# Designing a minibinder for an antirepressor domain protein

The target is an antirepressor protein C-terminal domain-containing protein from Bacillota.

Target sequence: MDPNGNSTEYIDLDQIEFSMETLRFLRKKLDKFTIEVFRKVLTSNSEHKGLVKTRLENYQSQRKKYDAAFLILEYQGFIEKREDGTMTPYWVTVRGKQLLTILKEEKAKREEI

Starting minibinder sequence: NDIKILALILLRISAKYSSIAKKLYDLIQKNGFKKLTKDQRYALIEIFYKAKGKILGISKEELKKEFQ

In silico complex, binder last:
Amino acid sequence: MDPNGNSTEYIDLDQIEFSMETLRFLRKKLDKFTIEVFRKVLTSNSEHKGLVKTRLENYQSQRKKYDAAFLILEYQGFIEKREDGTMTPYWVTVRGKQLLTILKEEKAKREEI
Amino acid sequence: NDIKILALILLRISAKYSSIAKKLYDLIQKNGFKKLTKDQRYALIEIFYKAKGKILGISKEELKKEFQ
């Protein structure tokens, strides 16, 4: 056991952030549509609600694109499902909040032109 | 190091559907990555590669180095 705790046996995934290097690497893998989906999760969460993907207005007509985007965001660790009865709404993780910071910086740079 | 974090995230997601993923997650959280058997490391690499490796562009050889 490491007495300093930096290499403990347990890793609390609800608190662990990505390094900036990892964030930039993963950001490059996210296309425009996937970022739009991520923003929908953010908007729902800002209203204190988890996003239920099947309740998106155009979900059925774009099911494959939505399912792929949610899967990418979940597996990269930026959103997660939190069971709520029979539904599985999506919530932004601590790592997703890091992604938001990067997206805000990108937007700010575009608007400086 | 962040590859190990991504692996734990994957295992927690997969644990709902896979008893192997649940066992690996619990073993790693209890004993660390170094205490895995060769067969357990192989299973982790296959799960990660199929789910995240192709998406992230990480080779099996890079995963073997990380999880040894």

Every structure and binding effect described here is computed rather than measured.

## Hydrophobic contacts on helices 1 and 3

The first variant combines L6S, I28V and L56M. The binder's Leu6, on helix 1, rests against target Phe18 and Gln76, and its Leu56, on helix 3, also meets Gln76. Ile28, on binder helix 2, has no lasting contact with the target. Is binding weaker or stronger with these mutations? Weaker, the prediction says.

Ser6 only grazes target Phe18, and Met56 lies against target Phe25 instead of Gln76. Trading a leucine for a small, polar serine plausibly leaves a gap, though the mutations were not tested separately. The starting design remains the parent sequence, the best so far and the base for the next variant.

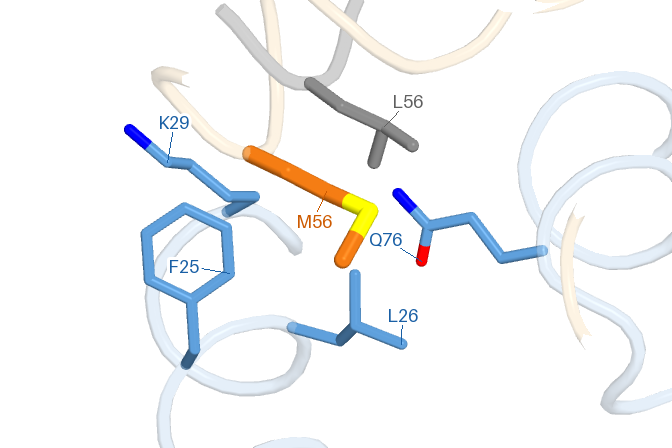
L56M beside target Phe25, Leu26, Lys29 and Gln76, with the old side chain in gray, the new one in orange and target residues in blue. Each close-up shows one of several predicted models, with close polar atoms joined by dashes; the text goes by what most predictions agree on, which may be fewer bonds.

Ile5, on binder helix 1, sits against Ile16 in a target loop. Does I5V reduce the binder's affinity? No, predicted affinity seems steady. Valine is one carbon smaller but still branched and hydrophobic, and it reaches the same partner, which probably explains the tolerance. The parent sequence keeps Ile5.

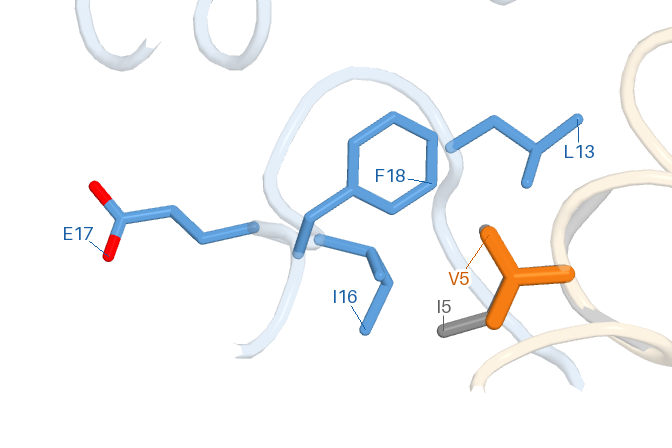
I5V with target Leu13, Ile16, Glu17 and Phe18.

L56I reshapes the helix 3 leucine that touches target Gln76. Does this variant retain less affinity than the parent sequence? No, it is predicted to retain about the same. Ile56 still meets Gln76, so this contact seems indifferent to where the side chain branches. Leu56 stays.

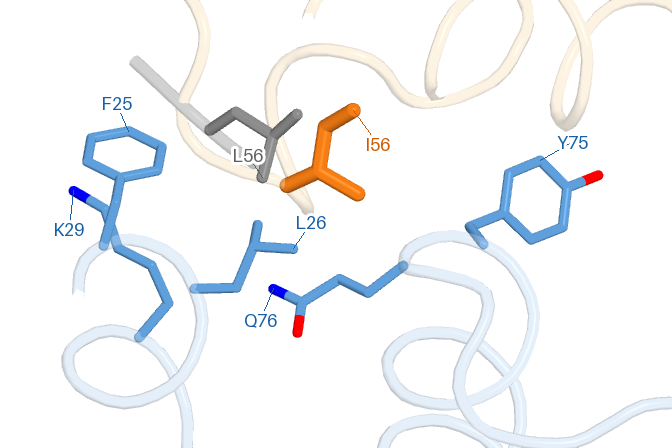
L56I among target Phe25, Leu26, Lys29, Tyr75 and Gln76.

## The charged patch on helix 1

Binder Arg12 leans on target Leu13 and forms salt bridges with target Asp14 and Glu80, while lying near the like charge of target Arg95. Is the binder weaker or stronger with R12P? Far weaker, by prediction.

The variant cannot be placed on the target with any confidence, so there are no new contacts to read. Proline has no charge to pair with the acids, and it lacks the backbone hydrogen that holds a helical turn together. It may therefore both remove the salt bridges and distort helix 1. The mutation is dropped.

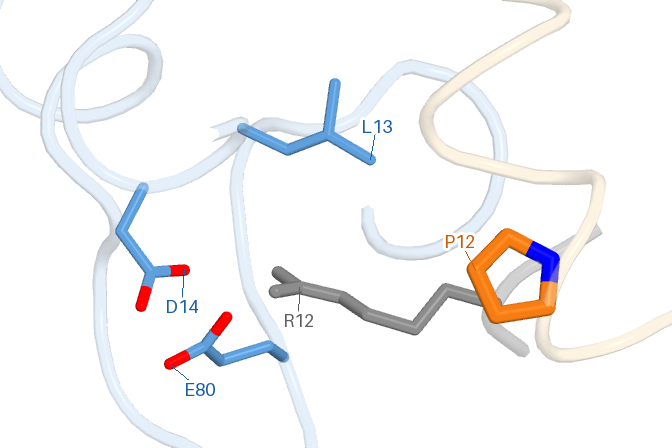
R12P with target Leu13, Asp14 and Glu80.

## Helix 2 and the surface around target Tyr75

Gln29, on binder helix 2, lies against target Tyr10 and Ile11 and hydrogen bonds to the Ile11 backbone. Does Q29N reduce affinity? Yes, computed affinity seems to decrease. Asn29 makes only glancing contact with target Glu9 and Ile11. It offers the same amide on a shorter stalk, which apparently cannot reach the backbone of this loop. Gln29 is kept.

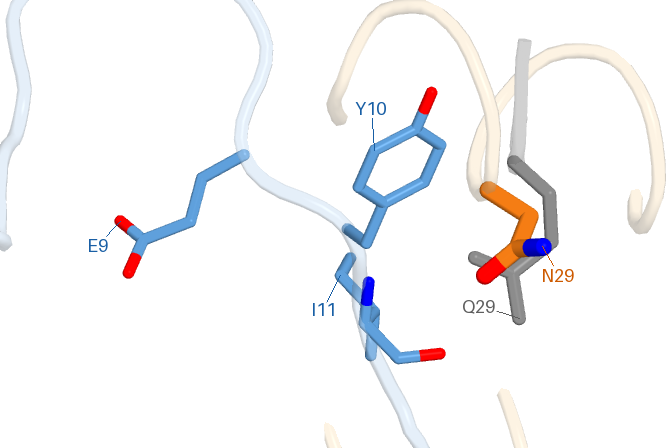
Q29N beside target Glu9, Tyr10 and Ile11.

The next variant puts S14E on helix 1 and A51K and I55R on helix 3. In the parent sequence, Ser14 has no stable partner, Ala51 touches target Tyr75, and Ile55 just brushes target Lys29. Does the variant retain less affinity? No, it is predicted to hold more.

Glu14 hydrogen bonds to target Tyr75, Lys51 skims the same tyrosine, and Arg55 settles against target Ile72. The binder's unchanged Leu56 also gains contacts with target Leu26 and Lys29. Long charged side chains can pack with their carbon stems while leaving their tips in water, which may help seat helix 3. No single mutation can take the credit, and all three enter the parent sequence.

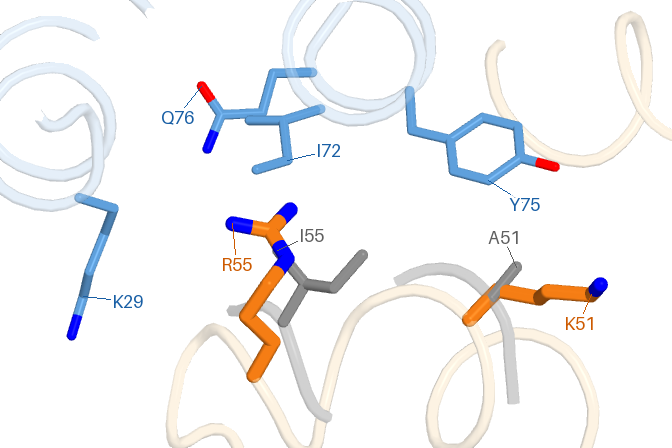
I55R and A51K with target Lys29, Ile72, Tyr75 and Gln76.

Asn31, on binder helix 2, makes no consistent contact with the target. Is binding weaker or stronger with N31K? Neither, in the prediction. Lys31 comes just within reach of target Glu9, but a fleeting encounter between opposite charges is probably worth little. The parent sequence is unchanged.

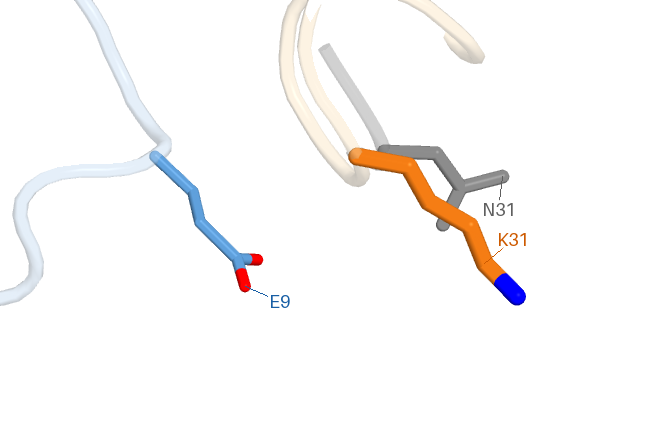
N31K and target Glu9.

Q29R replaces the binder glutamine that contacts target Tyr10 and Ile11 and bonds to the latter's backbone. Does it reduce affinity? Yes, modelled affinity seems to fall.

Arg29 still lies against Tyr10, and its backbone hydrogen bonds to that of Ile11, but the packing against Ile11 is gone. Together with the asparagine result, this suggests that glutamine has a length and polar tip that suit this target loop. Gln29 stays.

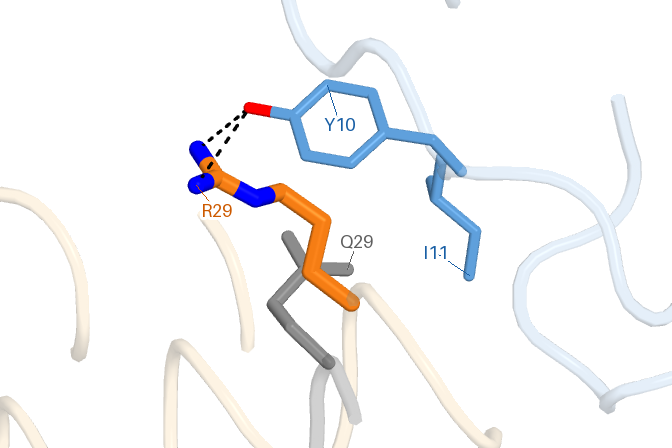
Q29R beside target Tyr10 and Ile11.

I9Y, I13E and Q29I arrive together. On binder helix 1, Ile9 nestles among target Leu13, Phe18, Gly77 and Arg95, while Ile13 meets target Glu74 and Tyr75. Binder Gln29 holds the target's Tyr10 and Ile11. Does this variant retain less affinity than the parent sequence? Yes, it is predicted to retain far less.

No reliable bound arrangement emerges, so any explanation rests on chemistry. Tyrosine may be too bulky for the space Ile9 fills, Glu13 could repel target Glu74, and an isoleucine side chain cannot hydrogen bond. Their shares of the loss are unknown, and none is carried forward.

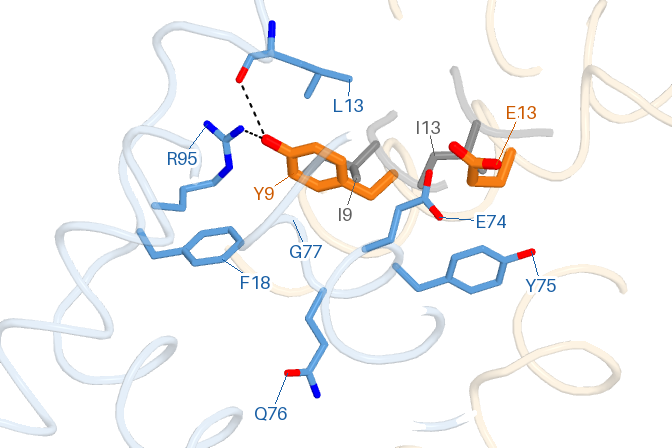
I9Y and I13E with target Leu13, Phe18, Glu74, Tyr75, Gly77 and Arg95.

## Position 52 on helix 3

Binder Lys52 rests on target Tyr75 and hydrogen bonds to its backbone. Is the binder weaker or stronger with K52M? Much stronger, according to the prediction.

Met52 gives up the hydrogen bond but fits against both Tyr75 and Gln76 of the target. A likely reason is that an uncharged side chain can cover this surface without the cost of pulling a charge out of water. This mutation comes alone, so the gain is its own, and it joins the parent sequence.

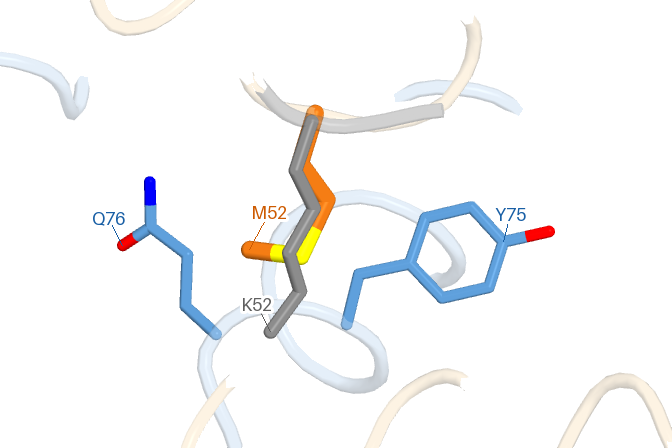
K52M with target Tyr75 and Gln76.

M52I swaps that flexible methionine, lying across target Tyr75 and Gln76, for a shorter, branched residue. Does it reduce affinity? No, computed affinity seems to hold. Ile52 keeps both partners, suggesting that hydrophobic character matters more here than exact shape. The parent sequence keeps Met52.

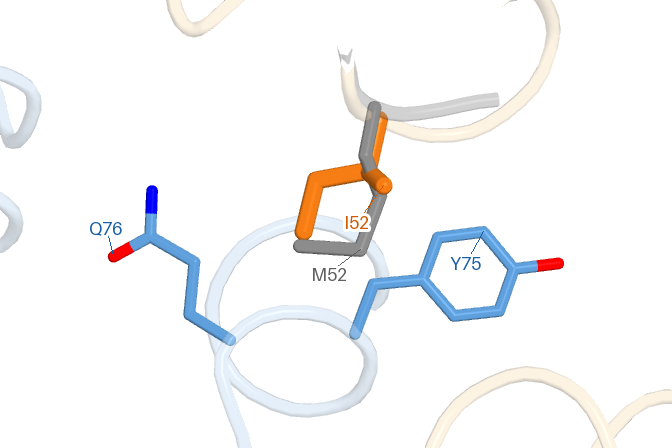
M52I with target Tyr75 and Gln76.

## Polar contacts along helix 1 and the N-terminus

Another variant combines K16R, I20L and E61K. Lys16, on binder helix 1, forms a salt bridge with target Glu83, while Ile20 on helix 2 and Glu61 on helix 4 have no regular target partners. Does it retain less affinity than the parent sequence? No, its expected affinity is about the same.

None of the new residues makes a lasting contact, so the salt bridge disappears at no evident net cost. It may contribute little, as is common for ion pairs exposed to water. These mutations are left behind.

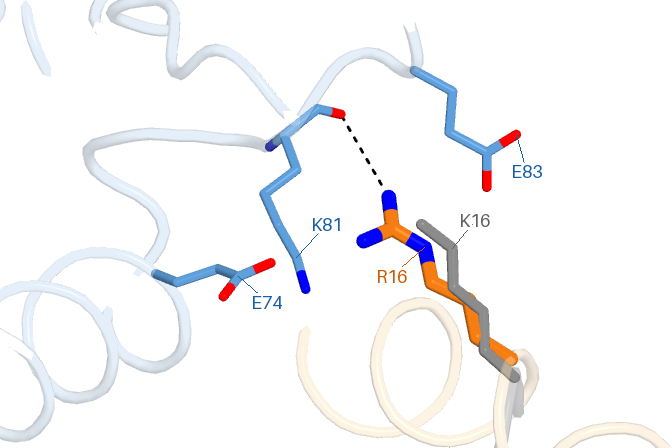
K16R with target Glu74, Lys81 and Glu83.

D2L, K4F and Q29F each make the binder more hydrophobic. Asp2, in its N-terminal loop, touches target Phe18 and Thr22 and hydrogen bonds to Thr22 and the backbone of target Ser19. Lys4, on helix 1, has no firm contact, and Gln29 grips target Tyr10 and Ile11. Is this variant weaker or stronger? Weaker, as modelled.

Leu2 contacts target Thr22, Phe25 and Leu26, Phe29 contacts target Ile11, and Phe4 finds no steady partner. The hydrogen bonds from binder positions 2 and 29 vanish. Elsewhere, binder Met52 loses target Gln76, and binder Leu56 loses a contact with target Phe25. The new packing apparently fails to replace the polar anchors, though no one mutation can be blamed. The parent sequence stands.

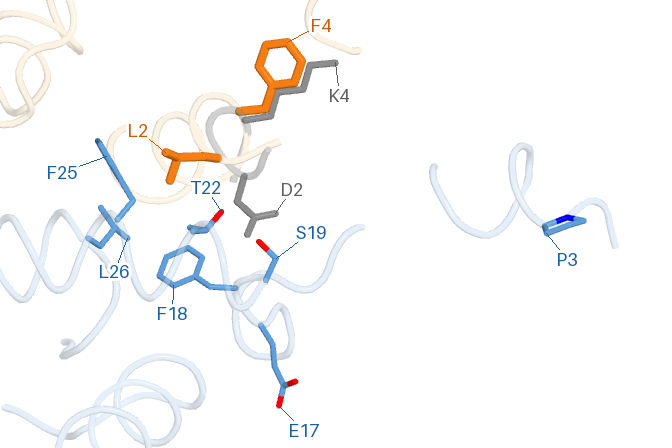
D2L and K4F with target Phe18, Ser19, Thr22, Phe25 and Leu26.

D2R, R12H and E14L change three charged binder residues. Asp2 bonds to target Ser19 and Thr22, Arg12 touches target Leu13 and pairs with target Asp14, and Glu14 bonds to target Tyr75. Do these mutations reduce affinity? Yes, predicted affinity seems to drop.

Arg2 lies against target Thr22 and Phe25 without the hydrogen bonds, His12 keeps target Leu13 but loses the salt bridge, and Leu14 scarcely reaches target Tyr75. Binder Ile5 and Tyr25 gain contacts with target Phe18 and Leu13, respectively. The lost polar interactions, taken together, probably outweigh those gains, and the variant is set aside.

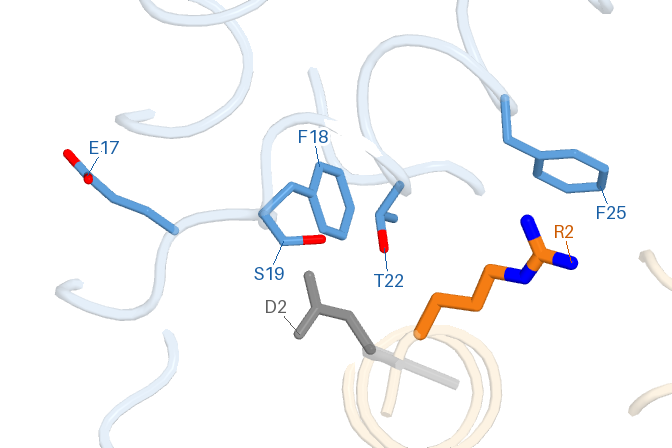
D2R with target Glu17, Phe18, Ser19, Thr22 and Phe25.

K16R now comes alone, replacing the binder lysine that pairs with target Glu83. Does this variant retain less affinity than the parent sequence? No, it is computed to retain about as much.

This time Arg16 forms a salt bridge with target Glu74, close to the like charge of target Lys81. Predicted binding is similar whether this position pairs with Glu83, Glu74 or nothing, so it seems to play a minor part. Lys16 stays.

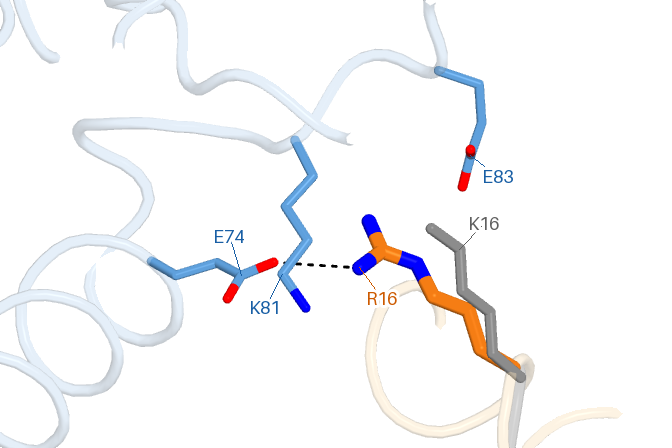
K16R among target Glu74, Lys81 and Glu83.

E14K reverses the charge of the helix 1 glutamate that hydrogen bonds to target Tyr75. Is the binder weaker or stronger? Neither, by prediction.

Lys14 has no persistent contact with the target, so the hydrogen bond looks dispensable in this parent sequence. That hints that the earlier gain from S14E, A51K and I55R owed more to helix 3, although Met52 has arrived since and could have changed the balance. Glu14 is kept.

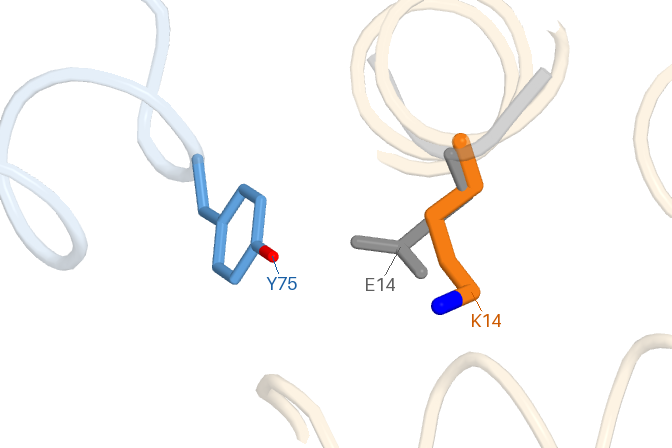
E14K and target Tyr75.

## What this target wants from a binder

The best design carries S14E, A51K, K52M and I55R. It is predicted to bind far better than the starting design, and its interface is modelled with confidence.

Final sequence: NDIKILALILLRIEAKYSSIAKKLYDLIQKNGFKKLTKDQRYALIEIFYKKMGKRLGISKEELKKEFQ

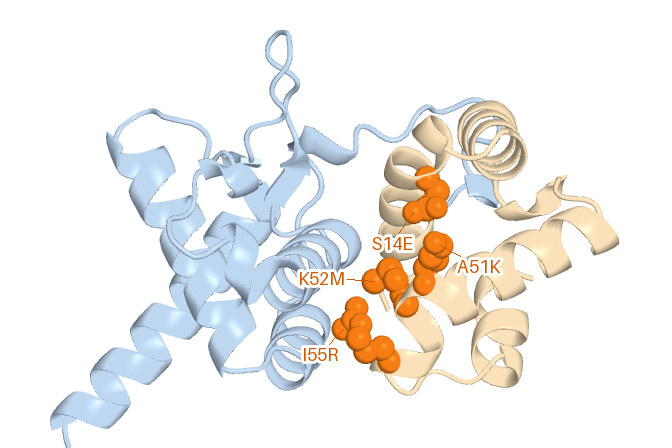
The whole final complex, with the target in pale blue, the binder in pale orange and side chains that differ from the start as orange spheres.

The predictions favor a hydrophobic face on binder helix 1, where Ile5, Leu6, Leu8, Ile9, Leu10 and Ile13 cover a target surface that includes Ile11, Leu13, Ile16, Phe18 and Tyr75. On helix 3, the clearest preference is for a nonpolar residue at position 52, with methionine or isoleucine against target Tyr75 and Gln76. In the final model, binder Lys51 and Arg55 extend that packing over target Tyr75 and Ile72, and binder Leu56 meets target Phe25, Leu26 and Lys29.

Around this core, the predictions favor well-placed polar groups. The best supported is binder Gln29, which reaches the backbone of target Ile11. Binder Asp2, bonded to target Ser19 and Thr22, and binder Arg12, paired with target Asp14, also look worth keeping, though that evidence comes from combined mutations and a proline. Binder positions 14, 16 and 31 appear more forgiving.

The changes they disfavor are proline within helix 1, a shorter or longer replacement for Gln29, and combinations that trade polar anchors for hydrophobic bulk or put small polar, bulky or charged residues into the hydrophobic face of helix 1.